Side-chain substitutions in a nanobody directed at a Hexacorallia PDZ domain

A surface that mixes opposite charges with an exposed strand edge and only small hydrophobic patches is a demanding site for a binder, which must pair with backbone groups and meet each charge without burying it unpartnered. The target here, a PDZ domain-containing protein from Hexacorallia, presents such a surface to a 121-residue nanobody. All structures and outcomes below are computed, with no laboratory measurement behind them.

Target sequence, possibly one domain of the full protein: MASSEVFQVVLSGGAPWGFRLQGGKDFRAPLKIAKVEQGSKAERAGIRPNLYVRSINNDPCETMSHGDALNNIKRTGTNLNLLLCK

Starting nanobody: QVQLVESGGGSVQAGGSLRLSCAASGVTSPINRMGWFRQAPGKQREFVAAINVLDGPPYYADSVKGRFTITRDNAKNTMYLQMDSLKPEDTAVYYCNAIVSKNTNRYKEYWGQGTQVTVSS

Backbone model:
Amino acid sequence: MASSEVFQVVLSGGAPWGFRLQGGKDFRAPLKIAKVEQGSKAERAGIRPNLYVRSINNDPCETMSHGDALNNIKRTGTNLNLLLCK
Amino acid sequence: QVQLVESGGGSVQAGGSLRLSCAASGVTSPINRMGWFRQAPGKQREFVAAINVLDGPPYYADSVKGRFTITRDNAKNTMYLQMDSLKPEDTAVYYCNAIVSKNTNRYKEYWGQGTQVTVSS
Repeated sequence: MASSEVFQVVLSGGAPWGFRLQGGKDFRAPLKIAKVEQGSKAERAGIRPNLYVRSINNDPCETMSHGDALNNIKRTGTNLNLLLCK
Repeated sequence: QVQLVESGGGSVQAGGSLRLSCAASGVTSPINRMGWFRQAPGKQREFVAAINVLDGPPYYADSVKGRFTITRDNAKNTMYLQMDSLKPEDTAVYYCNAIVSKNTNRYKEYWGQGTQVTVSS
């Protein structure tokens, strides 16, 4: 039975977080980190391009369009909880 | 060693029902999420349903919402998928999936071997 590792990253302090997403249900592609701004909260937390996003604030990303994901992130307060995998 | 074992698959006529079970054994750490994915021949694996075991409502793919119901028996580490109003398009191998705590901020994702569901017109 195969297993893979999934990482939780919690970003604090509110937007801007410093990453861009690509993909989503509406693109028939998995949600991925497309870009990370140098010096950003995302970069300092170890987020890198090409990581897959499995959940945003405990909501499974498999049910999210690209816009749903952006809205979920926009509605977060001062903490953004992500599950990521390579 | 964590193992996920699916059961309850089989053949039914369109409009029929099946109930899938997924039993998790060897679990020594909390389960964060359990769910179902499916894969039809020649297609990509797709999400079906999931439940976060600590909070929140279940989640469903649009194609199954209103027809499928996911539930969990916390005492048994067992998850169920009630599949009603089955359609030929639901024909696939159904895989159980779990995300289980490893340590602080680290999880492992496990998959079952799958169970075949066939819906005849």

Numbering runs sequentially along each chain and follows no antibody scheme. In the starting model, the nanobody's CDR3 loop pairs with the target's strand at Ser4, Val6 and Gln8. CDR1 and CDR2 face the target's Arg54 and its loop from Asn58 to Pro60, while the framework meets its helical residues Lys25, Glu62 and Thr63. Each candidate is compared with the working design, the best so far. Substituted residues always belong to the nanobody, and the residues they contact to the target.

Candidate 1 changes proline 57 to lysine in CDR2, and lysine 102 to arginine and asparagine 105 to glycine in CDR3. Pro57 has no stable contact, Lys102 forms a salt bridge with Glu5, and Asn105 lies against Gln8 and hydrogen-bonds to it backbone to backbone. The result is a large predicted gain, and this becomes the working design. Arg102 keeps the salt bridge, Gly105 keeps the backbone bond, and Lys57 grazes Asp59. Glycine may ease the loop's turn and lysine may suit the nearby acid, but neither effect is isolated.

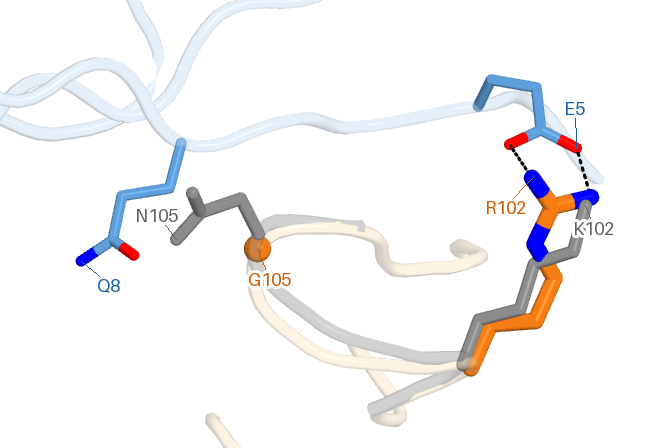
Asparagine 105 to glycine and lysine 102 to arginine near the target's Glu5 and Gln8, with old side chains gray, new ones orange and target residues blue. Throughout, dashed lines are the polar contacts of just the one model drawn; the discussion ignores those that don't recur across predictions.

Candidate 2 changes asparagine 52 to isoleucine, asparagine 103 to arginine and threonine 104 to alanine. Asn52 hydrogen-bonds to the backbone of Asn58, while the two CDR3 residues have no steady partner. Binding is predicted to improve, and all three substitutions are carried forward. Ile52 rests on Pro60, the nanobody's Tyr59 stops packing on the target's Asp59, and positions 103 and 104 remain free. A nonpolar side chain plausibly suits the proline ring, although the CDR3 changes could act through loop shape.

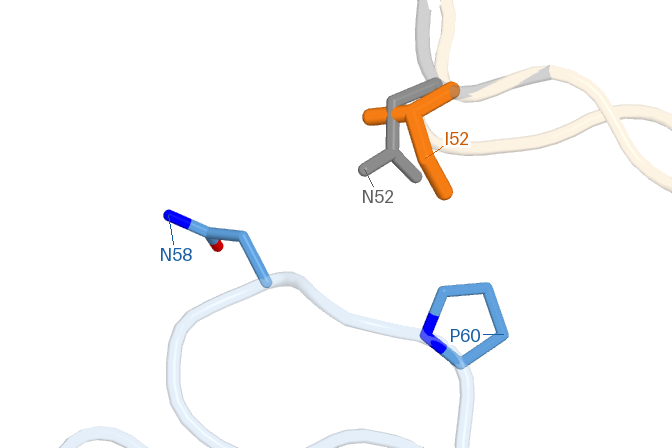
Asparagine 52 to isoleucine beside the target's Asn58 and Pro60.

Candidate 3 changes arginine 33 to isoleucine, serine 101 to leucine and lysine 108 to arginine. In the working design, Arg33 of CDR1 forms a salt bridge with Glu62, packs on Pro60 and hydrogen-bonds to the backbone of Arg54, close to that residue's like charge. Ser101 has no regular contact, and Lys108 lies against Ser3. The set is predicted to diminish binding sharply. Ile33 retains only Pro60, which the nanobody's Ile52 no longer packs against. Leu101 stays free and Arg108 adds a hydrogen bond to Ser3, leaving the lost polar contacts of Arg33 as the likeliest cause.

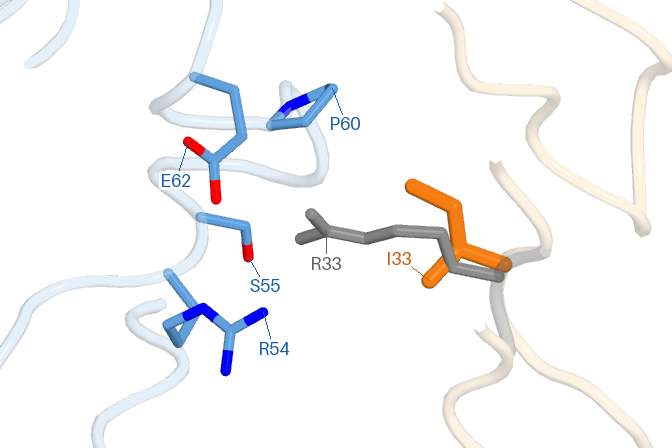
Arginine 33 to isoleucine among the target's Arg54, Pro60 and Glu62.

Candidate 4 changes tyrosine 59 to threonine, glycine 105 to aspartate and tyrosine 107 to phenylalanine. Tyr59 of CDR2 hydrogen-bonds to the target's Asp59 and covers Pro60. Gly105 pairs with Gln8, and Tyr107 pairs with Val6 while packing on Val6 and Leu83. A large predicted loss follows. Phe107 and Asp105 preserve the strand contacts, and the nanobody's Lys57 gains a salt bridge with Asp59. Thr59 touches Pro60 and Thr63 but lacks the tyrosine's hydrogen bond, which may account for part of the loss.

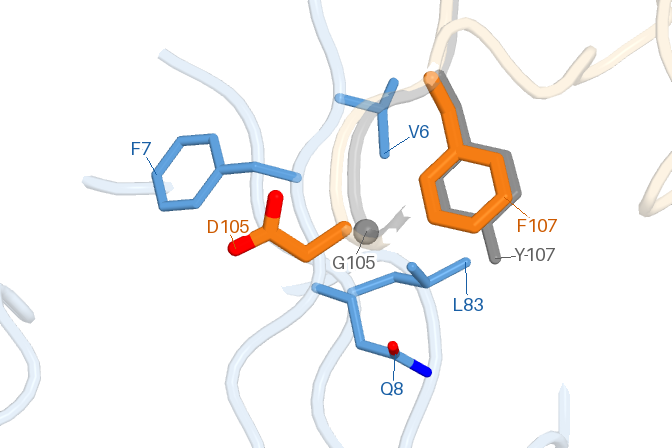
Tyrosine 107 to phenylalanine and glycine 105 to aspartate along the target's Val6, Gln8 and Leu83.

Candidate 5 changes tyrosine 59 to phenylalanine, isoleucine 99 to threonine and tyrosine 107 to glycine. Tyr59 engages Asp59 and Pro60, Ile99 brushes Arg54, and Tyr107 covers Val6 and Leu83. Predicted binding falls steeply. Phe59 packs on Asp59 and Pro60 without a hydrogen bond, and Gly107 keeps only its backbone pairing. Thr99 reaches Leu83, but probably cannot replace an aromatic ring over that hydrophobic patch.

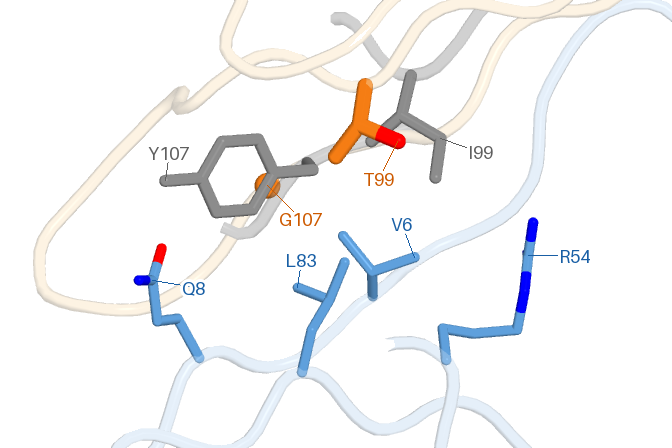
Tyrosine 107 to glycine and isoleucine 99 to threonine near the target's Val6, Arg54 and Leu83.

Candidate 6 changes tyrosine 59 to threonine, glycine 105 to tryptophan and glutamate 109 to tryptophan. Tyr59 binds Asp59 and Pro60, Gly105 pairs with Gln8, and Glu109 of CDR3 combines a backbone bond to Ser4 with a salt bridge to Arg54. The predicted loss is large, and no reliable complex emerges, so new contacts cannot be assigned. Removing the partners of both Asp59 and Arg54 is a plausible cause, as is the added bulk.

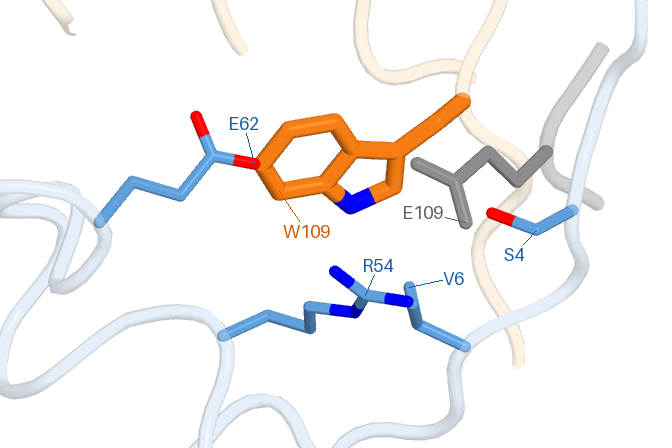
Glutamate 109 to tryptophan near the target's Ser4, Val6 and Arg54.

Candidate 7 changes arginine 33 to glycine, isoleucine 52 to leucine and tyrosine 59 to phenylalanine. All three original residues touch Pro60, with Arg33 also bonded to Glu62 and Arg54, and Tyr59 to Asp59. Together the substitutions are predicted to diminish binding greatly, and the nanobody's placement becomes uncertain. Leucine and phenylalanine remain suited to a proline, so the missing guanidinium and hydroxyl groups are the more likely explanation.

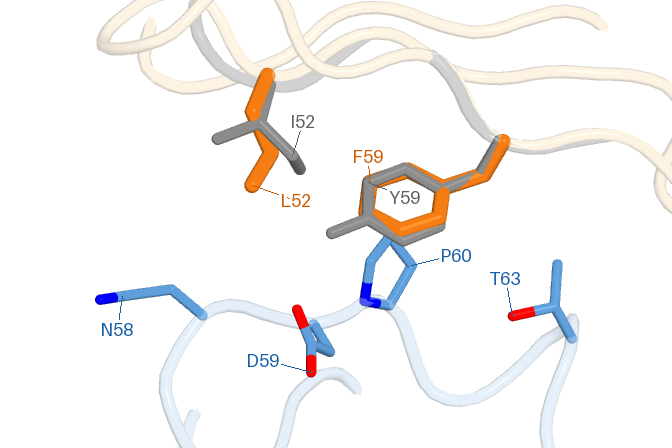
Tyrosine 59 to phenylalanine and isoleucine 52 to leucine, laid onto the working design's pose near the target's Asn58, Asp59 and Pro60.

Candidate 8 changes arginine 33 to tyrosine, tyrosine 59 to asparagine and glutamate 109 to methionine. The original side chains bond to Glu62, Asp59 and Arg54, respectively. This gives a large predicted loss with no dependable binding geometry. Neutral residues at 33 and 109 cannot form either salt bridge, and asparagine may be too short to stand in for Tyr59.

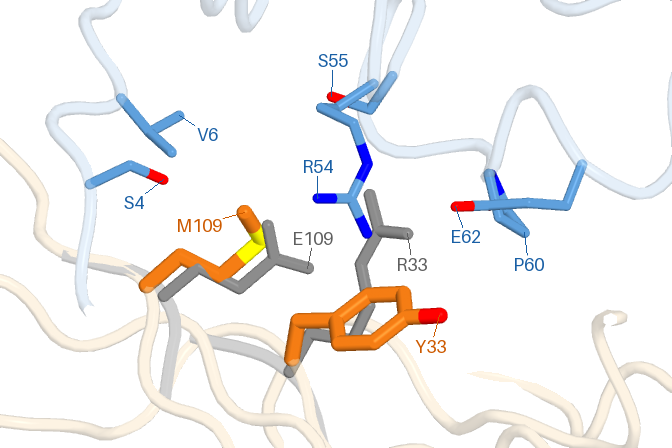
Arginine 33 to tyrosine and glutamate 109 to methionine around the target's Arg54, Pro60 and Glu62.

Candidate 9 changes asparagine 32 to phenylalanine, arginine 33 to isoleucine and isoleucine 52 to valine. Asn32 of CDR1 just reaches Leu83, Arg33 spans Arg54, Pro60 and Glu62, and Ile52 sits on Pro60. Binding is predicted to be much weaker. Phe32 packs on Asn58 and Leu83, Val52 keeps Pro60, and the nanobody's Trp111 gains a backbone bond to the target's Ala2. Ile33, however, only skims Pro60, suggesting that the added contacts do not make up for the arginine.

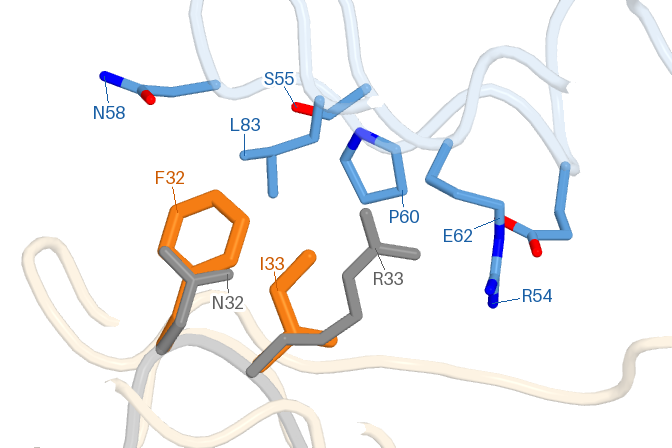
Arginine 33 to isoleucine and asparagine 32 to phenylalanine near the target's Asn58, Pro60, Glu62 and Leu83.

Candidate 10 changes arginine 33 to methionine, glycine 105 to leucine and glutamate 109 to serine. Arg33 and Glu109 form salt bridges with Glu62 and Arg54, and Gly105 pairs with Gln8. A large predicted loss results, with the arrangement of the chains unresolved. Methionine offers much of arginine's length without its charge, and serine is also neutral, so the loss of both ion pairs may be responsible.

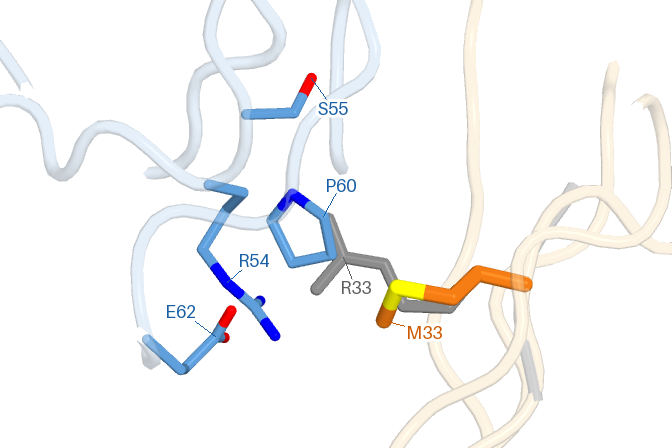
Arginine 33 to methionine, laid onto the working design's pose beside the target's Arg54, Pro60 and Glu62.

Candidate 11 changes arginine 33 to threonine, tyrosine 59 to asparagine and tyrosine 107 to leucine. Arg33 and Tyr59 flank Pro60 and bond to Glu62 and Asp59, while Tyr107 lies on Val6 and Leu83. The combination is predicted to diminish binding severely and yields no trustworthy pose. Each replacement is smaller, and presumably reaches its partners less well.

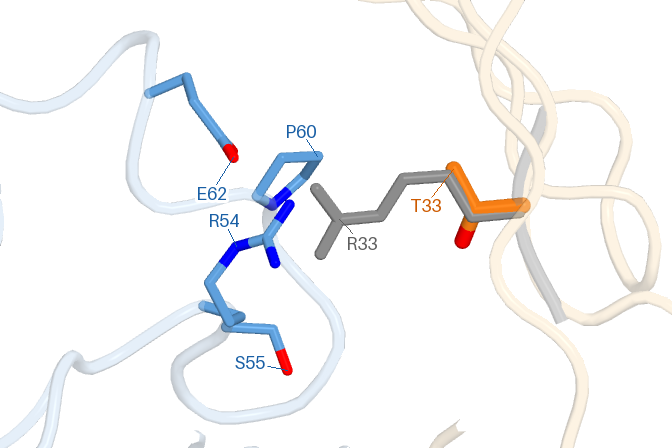
Arginine 33 to threonine, laid onto the working design's pose near the target's Arg54, Pro60 and Glu62.

Candidate 12 changes arginine 33 to proline, tyrosine 59 to arginine and lysine 108 to arginine. Arg33 contacts Arg54, Pro60 and Glu62, Tyr59 contacts Asp59 and Pro60, and Lys108 touches Ser3. The outcome is a large predicted loss, without a credible docked structure. Arg59 could in principle pair with the target's Asp59, but proline removes the charge at 33 and may distort the backbone there.

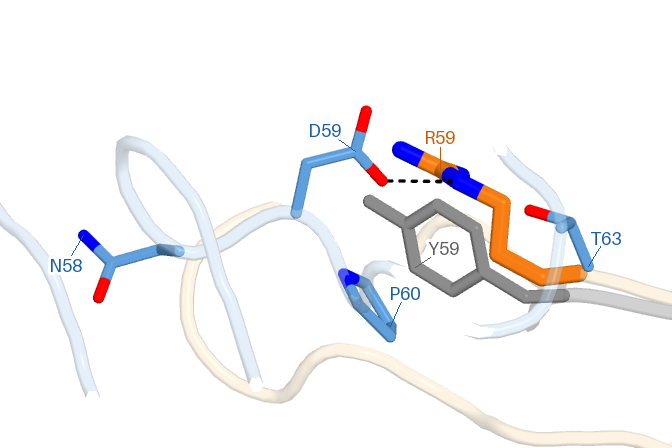
Tyrosine 59 to arginine beside the target's Asp59, Pro60 and Thr63.

Candidate 13 changes asparagine 32 to tyrosine, aspartate 55 to threonine and serine 101 to leucine. Asn32 lightly touches Leu83, and the other two have no persistent contact. These substitutions are predicted to boost binding, and the candidate becomes the working design. Tyr32 packs on Leu83 and hydrogen-bonds to Asn58, while Thr55 and Leu101 remain free and the nanobody's Ile52 loosens from Pro60. Tyr32 is the likeliest contributor, since a ring with a polar tip suits adjoining nonpolar and amide partners. Leu101 also occurs in candidate 3, so it is unlikely to explain that earlier loss alone.

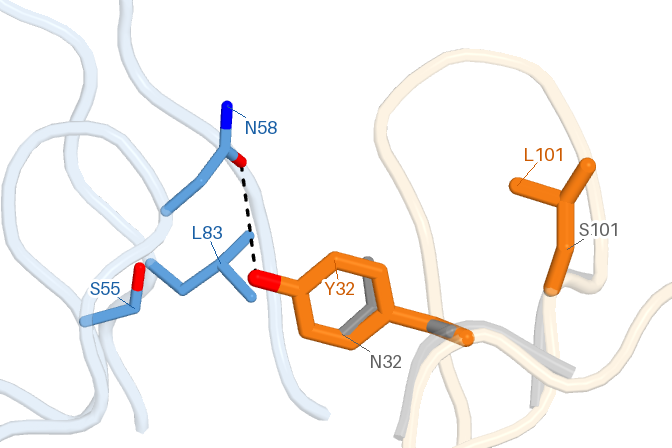
Asparagine 32 to tyrosine and serine 101 to leucine near the target's Ser55, Asn58 and Leu83.

Candidate 14 changes glycine 105 to alanine, tyrosine 107 to phenylalanine and glutamate 109 to glutamine. These residues pair with the backbone at Gln8, Val6 and Ser4, with Tyr107 also covering Val6 and Leu83 and Glu109 bridging to Arg54. The predicted loss is large. All three backbone bonds and the ring packing survive, and Gln109 hydrogen-bonds to Ser4 and Arg54. A neutral bond therefore seems a poor replacement for the salt bridge, though the added methyl at 105 or the missing hydroxyl at 107 may contribute.

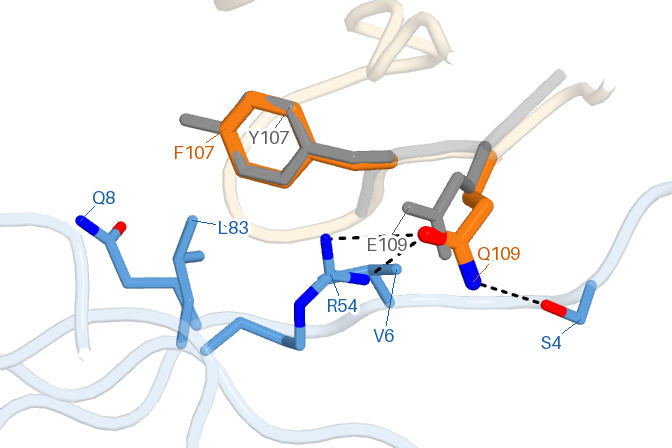
Tyrosine 107 to phenylalanine and glutamate 109 to glutamine against the target's Ser4, Val6, Arg54 and Leu83.

Candidate 15 changes arginine 33 to asparagine, lysine 57 to asparagine and glycine 105 to tyrosine. Arg33 now forms its salt bridge with Glu62 while lying near Arg54, Lys57 grazes Asp59, and Gly105 pairs with Gln8. Predicted binding drops markedly. Tyr105 keeps the backbone bond and adds packing on Gln8, but neither asparagine finds a steady partner. Withdrawing two positive charges from this acidic stretch of the target probably outweighs the new packing.

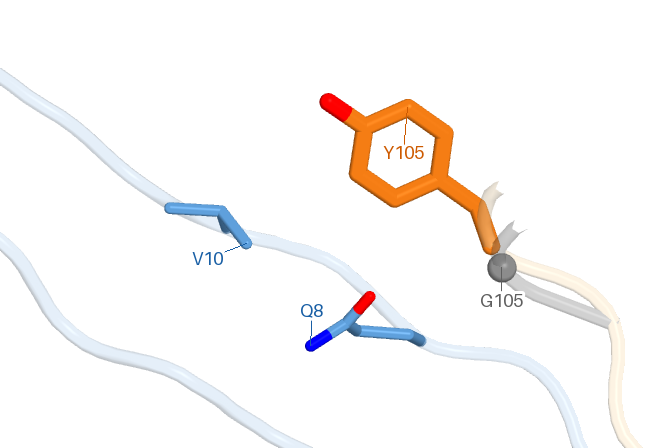
Glycine 105 to tyrosine near the target's Gln8 and Val10.

Candidate 16 changes arginine 33 to tyrosine, isoleucine 52 to arginine and lysine 108 to serine. Arg33 pairs with Glu62, Ile52 lightly touches Asn58 and Pro60, and Lys108 brushes Ser3 and Ser4. The set is predicted to diminish binding substantially. Tyr33 packs on Pro60 and hydrogen-bonds to the backbone of Asn58, while Arg52 just reaches Asn58 and Ser108 just reaches Ser4. The relocated arginine does not restore the bridge to Glu62, suggesting that the position of the charge matters.

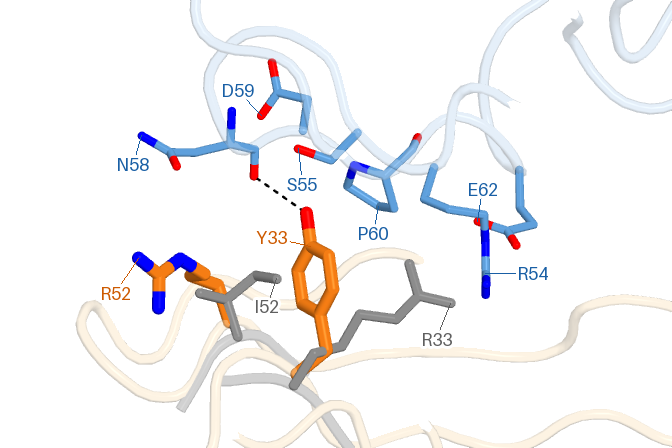
Arginine 33 to tyrosine and isoleucine 52 to arginine near the target's Asn58, Pro60 and Glu62.

Candidate 17 changes lysine 108 to glutamine, glutamate 109 to serine and tyrosine 110 to leucine. Lys108 skims Ser3 and Ser4, Glu109 binds Ser4 and Arg54, and Tyr110 rests on Ser3. A large predicted loss is the result. Gln108 packs on and hydrogen-bonds to Ser3, and the nanobody's Ile52 returns to Pro60, but Leu110 only brushes Ala2 and Ser3. Ser109 keeps the backbone bond and loses Arg54, which again points to the salt bridge, perhaps together with the lost ring.

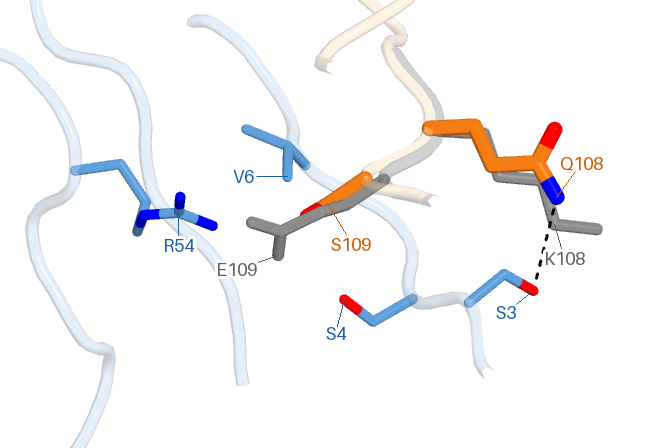
Glutamate 109 to serine and lysine 108 to glutamine near the target's Ser3, Ser4 and Arg54.

Candidate 18 changes tyrosine 107 to leucine, glutamate 109 to serine and tyrosine 110 to phenylalanine. Tyr107 covers Val6 and Leu83, Glu109 binds Ser4 and Arg54, and Tyr110 lies on Ser3. Binding is predicted to fall sharply, and no convincing complex forms in the model. Losing the ring at 107 and the charge at 109 together may leave the paired strand with too little side-chain support.

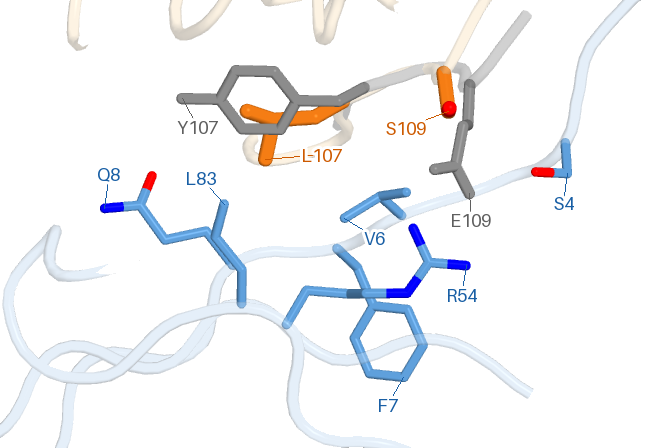
Tyrosine 107 to leucine and glutamate 109 to serine along the target's Ser4, Val6, Arg54 and Leu83.

The best design overall is candidate 13, which combines its own substitutions with those of candidates 1 and 2. It shows a large predicted gain over the starting nanobody, and its interface is modelled with confidence.

Final sequence: QVQLVESGGGSVQAGGSLRLSCAASGVTSPIYRMGWFRQAPGKQREFVAAIIVLTGKPYYADSVKGRFTITRDNAKNTMYLQMDSLKPEDTAVYYCNAIVLRRAGRYKEYWGQGTQVTVSS

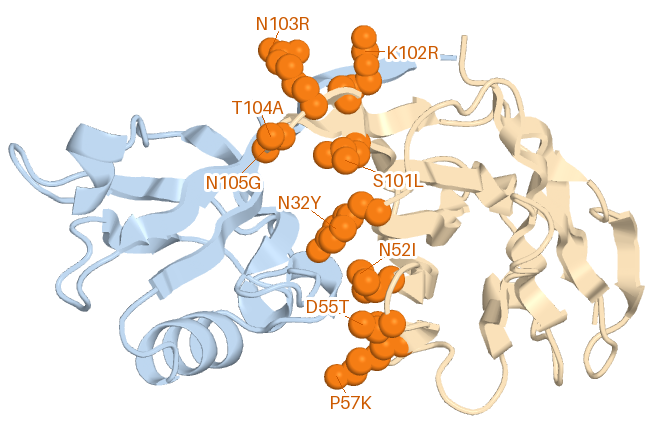
The whole final complex, with the target pale blue, the nanobody pale orange and the side chains that differ from the start as orange spheres.

The predictions favor a binder that pairs its backbone with the target's Ser4, Val6 and Gln8 and supports that strand with suitable side chains. In this nanobody, glycine at 105 meets Gln8, Arg106 packs on Phe7 and bridges to Glu5, Tyr107 covers Val6 and Leu83, and Tyr110 rests on Ser3. Two further ion pairs appear central, the nanobody's Arg33 with the target's Glu62 and its Glu109 with the target's Arg54. Tyrosines suit the mixed patches, with Tyr59 bonding to the target's Asp59 over Pro60, and Tyr32 joining its Asn58 and Leu83. The framework contacts, Phe37 and Phe47 on the target's Glu62 and Thr63 region and Asp62 with its Lys25, are never varied, so their importance is untested.

The predictions disfavor neutralizing the nanobody's positions 33 or 109, replacing its tyrosines at 59 or 107, even with phenylalanine, and adding a side chain back at 105. Every candidate making such a change shows a large predicted loss, although substitutions always come in groups and no single cause is proven. The predicted gains come from retaining those charges and rings while adjusting loosely engaged positions around them.